How do you grip a surface where charged side chains, small greasy ones and exposed backbone sit side by side? A binder has to cover the nonpolar parts while replacing the hydrogen bonds that polar groups make with water. That is the problem facing a nanobody against the FAD-binding domain of NADH-cytochrome b5 reductase 2 from Pyricularia oryzae. All structures and binding effects here are computed, not measured.

Target: KGFVSLQLDDVEVVNHNTKRLRFKLPEDDMVSGLHVASALLTKFKPEGAEKPVLRPYTPISDEDQKGYLDLIVKKYEGGPMSTHIHELVPGQKLDFKGPLPKYEWS

Starting nanobody: EVQLVESGGGLVQPGRSLTLSCAASGFTVSDLNNGWYRQAPGKQRELVAAIRRGYITYADSVKGRFTISRDNAKNSIYLQMNSLRPEDTALYYCAAYHYDTGKFYWGQGTQVTVSS

Here is the predicted structure of the unmutated complex.
Amino acid sequence: KGFVSLQLDDVEVVNHNTKRLRFKLPEDDMVSGLHVASALLTKFKPEGAEKPVLRPYTPISDEDQKGYLDLIVKKYEGGPMSTHIHELVPGQKLDFKGPLPKYEWS
Amino acid sequence: EVQLVESGGGLVQPGRSLTLSCAASGFTVSDLNNGWYRQAPGKQRELVAAIRRGYITYADSVKGRFTISRDNAKNSIYLQMNSLRPEDTALYYCAAYHYDTGKFYWGQGTQVTVSS
Repeated sequence: KGFVSLQLDDVEVVNHNTKRLRFKLPEDDMVSGLHVASALLTKFKPEGAEKPVLRPYTPISDEDQKGYLDLIVKKYEGGPMSTHIHELVPGQKLDFKGPLPKYEWS
Repeated sequence: EVQLVESGGGLVQPGRSLTLSCAASGFTVSDLNNGWYRQAPGKQRELVAAIRRGYITYADSVKGRFTISRDNAKNSIYLQMNSLRPEDTALYYCAAYHYDTGKFYWGQGTQVTVSS
């Protein structure tokens, strides 16, 4: 299976360039199945771009957490995915694929 | 001061169309993520459509029927609603989201009622 679109449920501004984002999993009793420090691949294709932007993020949620997947994302100037994520509003979706194998390098 | 003023709601029959308008002041619509949310009786407010530079999204329930657009010269956003259904009945809110603060600004809402 490829990417799953998850809906943004809630956003908390942590500081001037960092947000905590809570995405809803497809089922309320679903757990992410992620091992601690496992990464998920995010995908977004900007309008007019030839290829999508793909970037990994490590969730902060415990793997046993039900119903939600939480990210902490620092915005980097010129970072297309971090900027995209910071501009999302509750109700919009982001594509996720994972988990990536533990110890996998870039 | 930030203000959003909706207009264009009303009572319409199923299958008909309606255009909602939102006039913005106190900010430039092209700078923010703008959208339409709706709240039906007994339900939570839900995103209908959102627009920002290079990115437009729709709720699954309205794809192909509703179109969001923006007129930067008039500092306004619009929602064209075609093929209306009774389940589209709701109070529709114009919203703007300020990225840096995480703060929403809301209009007063305009009622759309779809009934025979």

Numbering is sequential along each chain, without an antibody scheme. At the start, the binder's CDR1 and CDR2 loops meet the target around H84, E87 and Q92, CDR3 covers target V89 and P90, and the framework runs along target P90 to K93. Each variant is built on and compared with the baseline, the best design so far.

## Positions 33, 54 and 104

Does N33P+G54R+F104M weaken binding?

Prediction: Yes, it does. In the baseline, N33 hydrogen-bonds to target Q92 and the backbone of E87, G54 grazes target E47, and F104 covers target V89 and P90. The variant cannot be placed reliably, so no single change takes the blame.

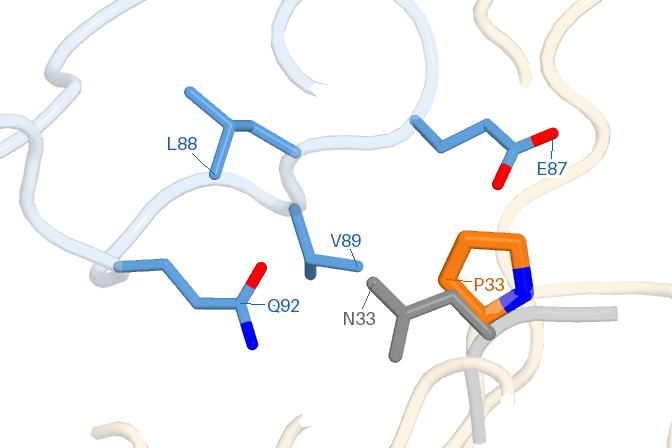
N33P near target E87, V89 and Q92, with the old side chain gray, the new one orange and target residues blue. Here and below, any dashes link polar atoms that lie close in one sampled model; the description keeps to bonds found in a majority of the models.

## Position 102

Does G102A make the nanobody a weaker binder?

Prediction: No, a stronger one. This CDR3 glycine only brushes target V13, whereas alanine rests against V11. The added nonpolar contact plausibly outweighs N33's lost hydrogen bond to target Q92. G102A joins the baseline.

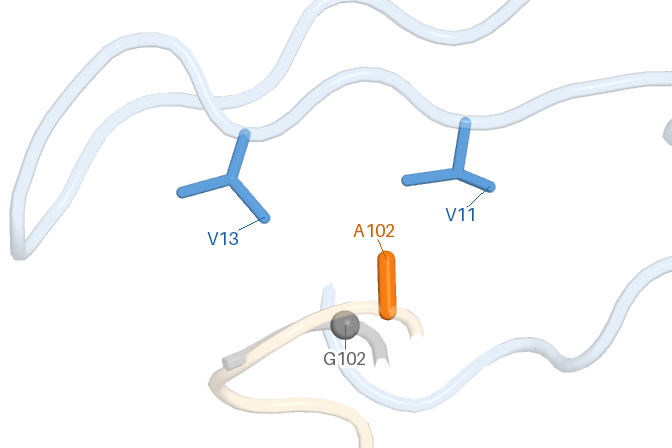
G102A beside target V11 and V13.

## Positions 50, 100 and 102

In what direction, if any, would A50T+D100L+A102Y move binding?

Prediction: Sharply downward. The baseline's A50 (CDR2) and A102 sit against target Q92 and V11, while D100 (CDR3) skims V13. Larger side chains may crowd the alanine sites, but there is no trustworthy pose to confirm it.

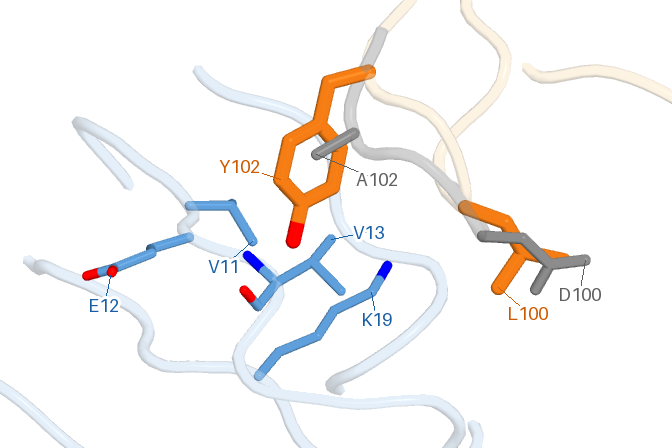
A102Y and D100L near target V11, V13 and K19.

## Position 98

How does H98N compare with the baseline in affinity?

Prediction: It matches closely. Neither residue makes lasting target contact from this CDR3 position, and H98 stays.

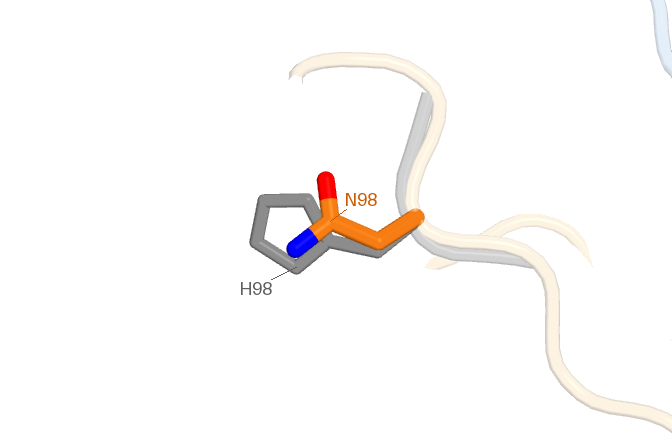
H98N, with no target residue close enough to draw.

## Position 99

Does Y99H weaken binding?

Prediction: No, it strengthens it. This CDR3 residue keeps its backbone hydrogen bond to target K19 and still lies against E87, though tyrosine's hydrogen bond to E87 goes. The contacts don't explain the gain, but a smaller polar ring may suit these charged neighbours. Y99H is carried forward.

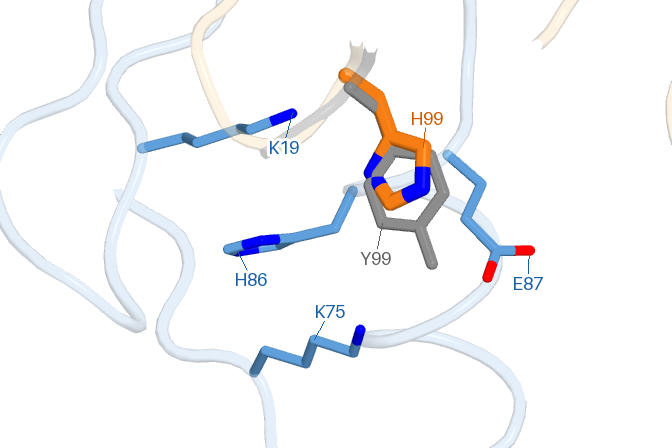
Y99H among target K19, K75, H86 and E87.

## Positions 54, 55 and 100

Does G54Q+Y55Q+D100Q make the nanobody a weaker binder?

Prediction: Yes, weaker. In CDR2, Y55 leans on the rings of target F44 and H84, while Q55 merely grazes E47. The other changed positions remain peripheral, so lost aromatic packing is the likeliest cause, though it is not isolated.

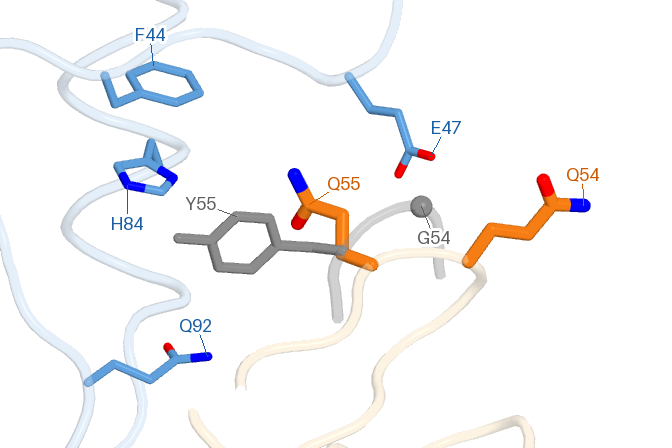
Y55Q and G54Q near target F44, E47 and H84.

## Positions 97, 100 and 102

Which way, if any, would Y97F+D100Y+A102Y move binding?

Prediction: Far downward. Y97, the CDR3 residue over target V89 and P90, loses its hydroxyl, while bulky rings replace residues near target V13 and V11. No dependable pose emerges. Both variants containing A102Y fare badly, which suggests crowding without proving it.

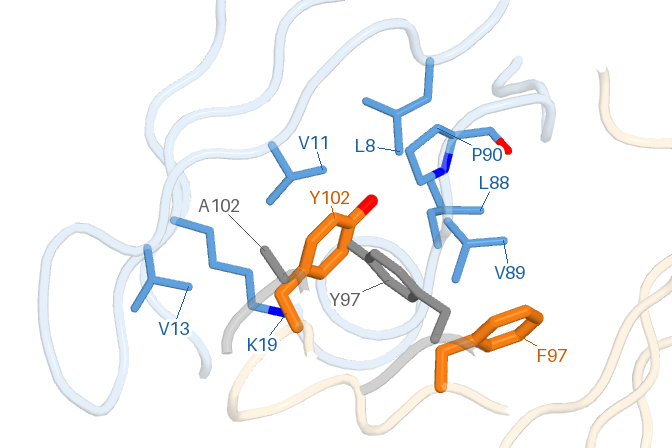
A102Y and Y97F near target V11, V89 and P90.

## Position 56

How does the affinity of I56T compare with the baseline's?

Prediction: It is about the same. This CDR2 isoleucine has no persistent contact, and threonine only brushes target E47. The change is not kept.

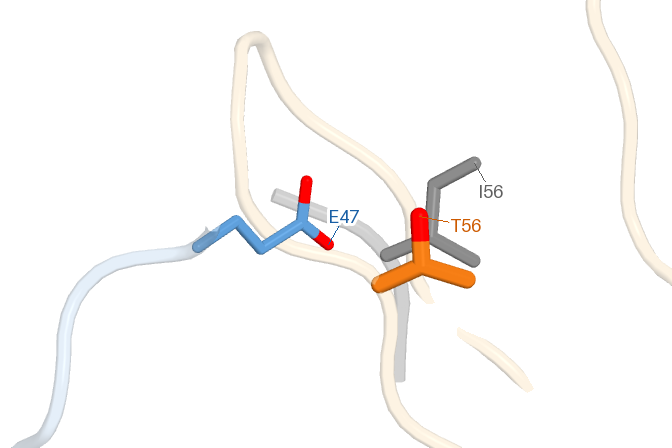
I56T near target E47.

## Position 33

Does N33P alone weaken binding?

Prediction: Yes, greatly. Proline touches target V89 but cannot donate asparagine's hydrogen bond to the E87 backbone, and it may also distort CDR1. A new salt bridge between binder R53 and target E87 apparently cannot compensate.

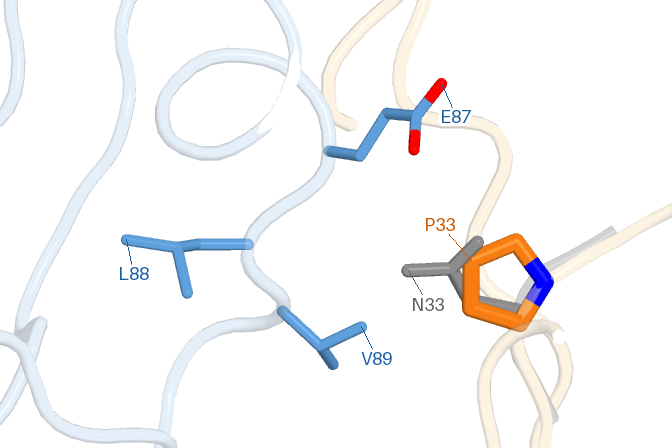
N33P beside target E87, L88 and V89.

## Position 101

Does T101I make the nanobody a weaker binder?

Prediction: No, binding is essentially unchanged. Either CDR3 side chain scarcely reaches target V13. Binder H99 gains a hydrogen bond to the target's H86 backbone without evident benefit, and the baseline stands.

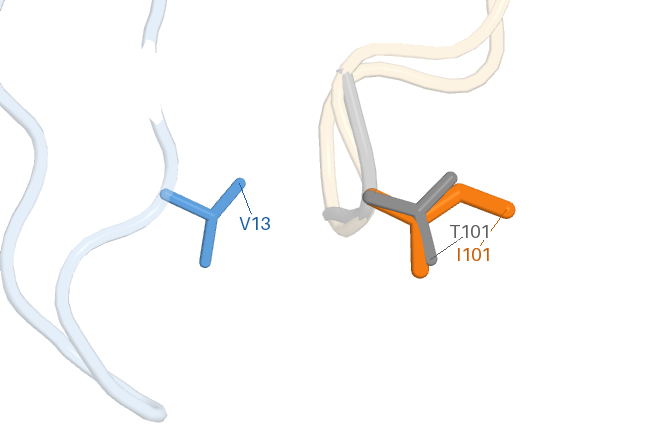
T101I near target V13.

## Positions 100, 101 and 104

In what direction, if any, would D100R+T101I+F104M move binding?

Prediction: Upward. The contacts offer little explanation: R100 sits near the like charge of target K75, I101 still skims target V13, and M104 keeps phenylalanine's contact with target P90 but not V89. H99's bond to the target's H86 backbone appears, but it also did with T101I alone, which was neutral. All three changes enter the baseline, with no individual credit.

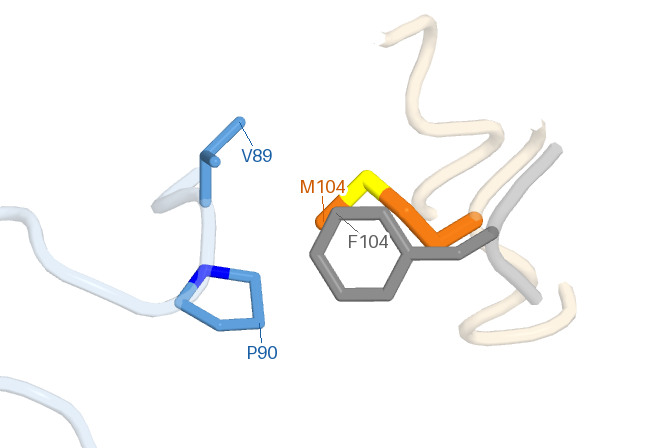
F104M beside target V89 and P90.

## Position 56 again

How does I56T compare in affinity with this updated baseline?

Prediction: It matches closely. Neither side chain holds a contact with the target, and I56 stays.

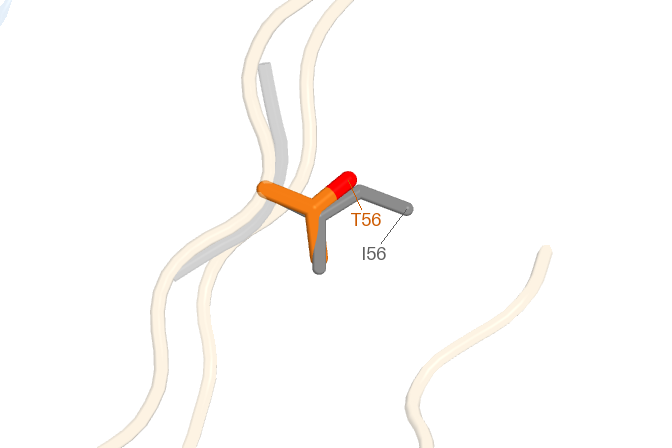
I56T, with no target residue within drawing range.

## Position 32

Does L32F weaken binding?

Prediction: No, binding looks unaffected. Although it neighbours N33 in CDR1, this position does not engage the target with either side chain. L32 stays.

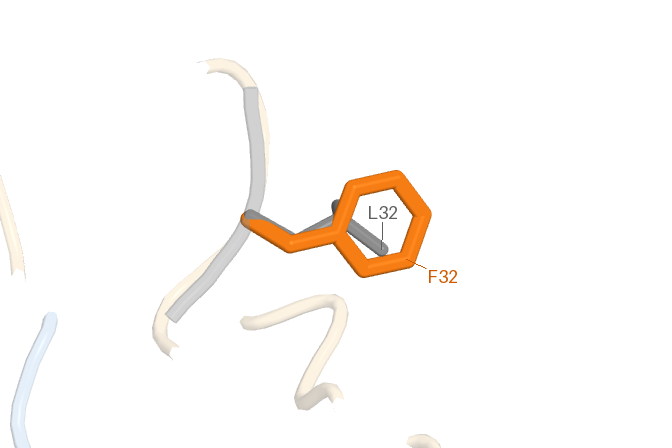
L32F, with no target residue near enough to show.

## Methionine at 97

Does Y97M make the nanobody a weaker binder?

Prediction: Yes, much weaker. Tyrosine spans target V89 and P90, but methionine reaches only V89. Binder M104 also loses target P90, and H99 loses its bond to the target's H86 backbone, suggesting that the ring supports its CDR3 neighbours.

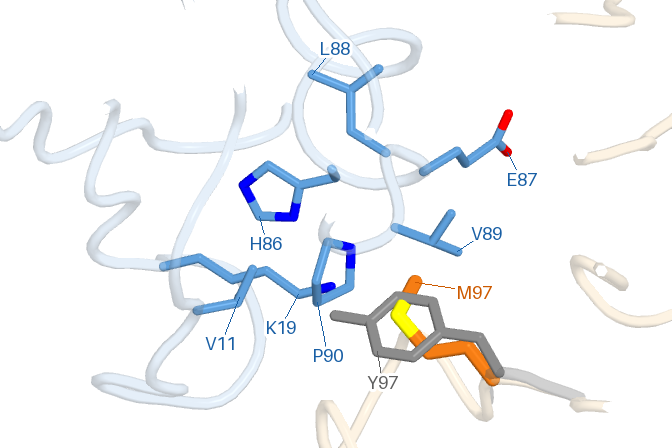
Y97M near target H86, V89 and P90.

## Arginine at 97

Which way, if any, would Y97R move binding?

Prediction: Steeply downward. The variant has no reliable pose, but a flexible, charged side chain is probably a poor substitute for a flat ring against the target's nonpolar V89 and P90.

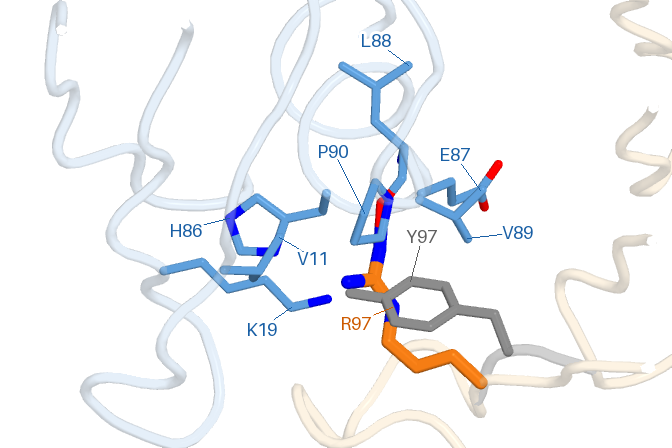
Y97R near target K19, V89 and P90.

## Positions 52, 99 and 100

How does R52K+H99K+R100M compare with the baseline in affinity?

Prediction: It falls far short. In CDR2, R52 hydrogen-bonds to target H84 and forms a salt bridge with E87, whereas lysine shifts to the target's E87 backbone, V89 and Q92. K99 pairs with target E87 but drops the H86 bond, and M100 only grazes target V13. Binder N33, A50 and Y55 also lose contacts, so the damage probably reflects a wider rearrangement.

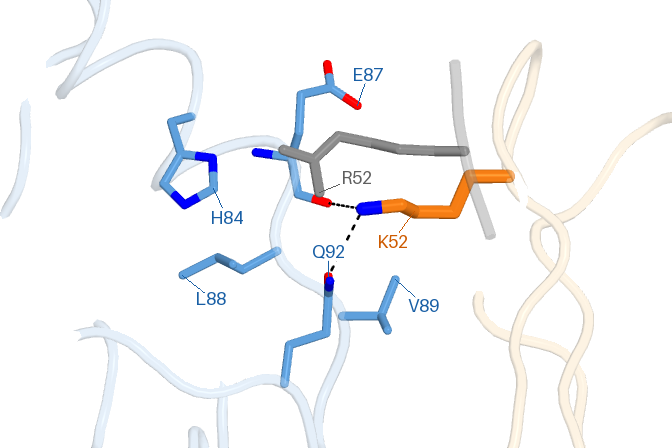
R52K among target H84, E87, V89 and Q92.

## Methionine at 33

Does N33M weaken binding?

Prediction: Yes, severely. Methionine lies against target E87 and V89 but gives up the bond to the E87 backbone, and H99 loses its bond to target H86. Proline and methionine both lack asparagine's side-chain donor, which is probably what this position needs.

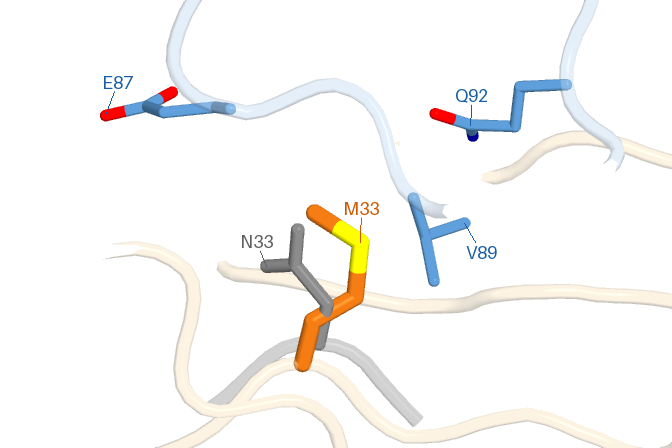
N33M beside target E87, V89 and Q92.

## What this target wants

The best design carries Y99H+D100R+T101I+G102A+F104M. It is predicted to bind far better than the start, with moderate confidence in the modelled interface.

Final nanobody: EVQLVESGGGLVQPGRSLTLSCAASGFTVSDLNNGWYRQAPGKQRELVAAIRRGYITYADSVKGRFTISRDNAKNSIYLQMNSLRPEDTALYYCAAYHHRIAKMYWGQGTQVTVSS

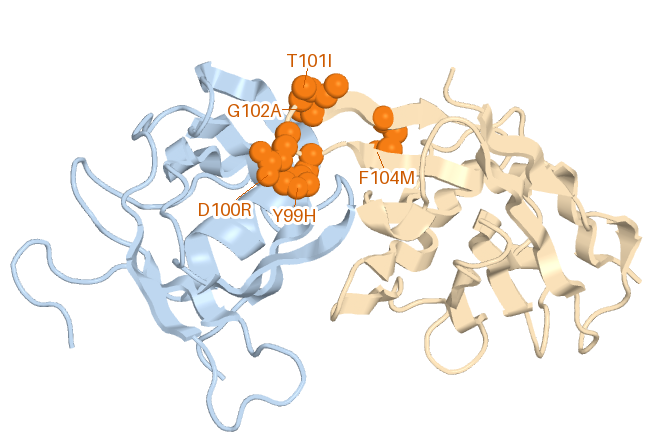
The final complex, with the target pale blue, the binder pale orange and side chains that differ from the start as orange spheres.

The predictions favor a binder with asparagine at 33 to hydrogen-bond to the target's E87 backbone, and tyrosine at 97 to cover target V89 and P90. They also favor histidine at 99 beside target E87, and a small alanine at 102 against target V11.

Support for an aromatic ring at 55, arginine at 52 and the R100, I101 and M104 combination is less direct, since it comes from grouped changes. The framework's Y37, L47 and D60, along with T57 in CDR2, contact target P90 to K93 but remain untested.

The changes to avoid are those that remove the donor at 33 or the ring at 97, and probably those that add bulk at 102. Changes tried at 32, 56 and 98, which hardly meet the target, are predicted to do little.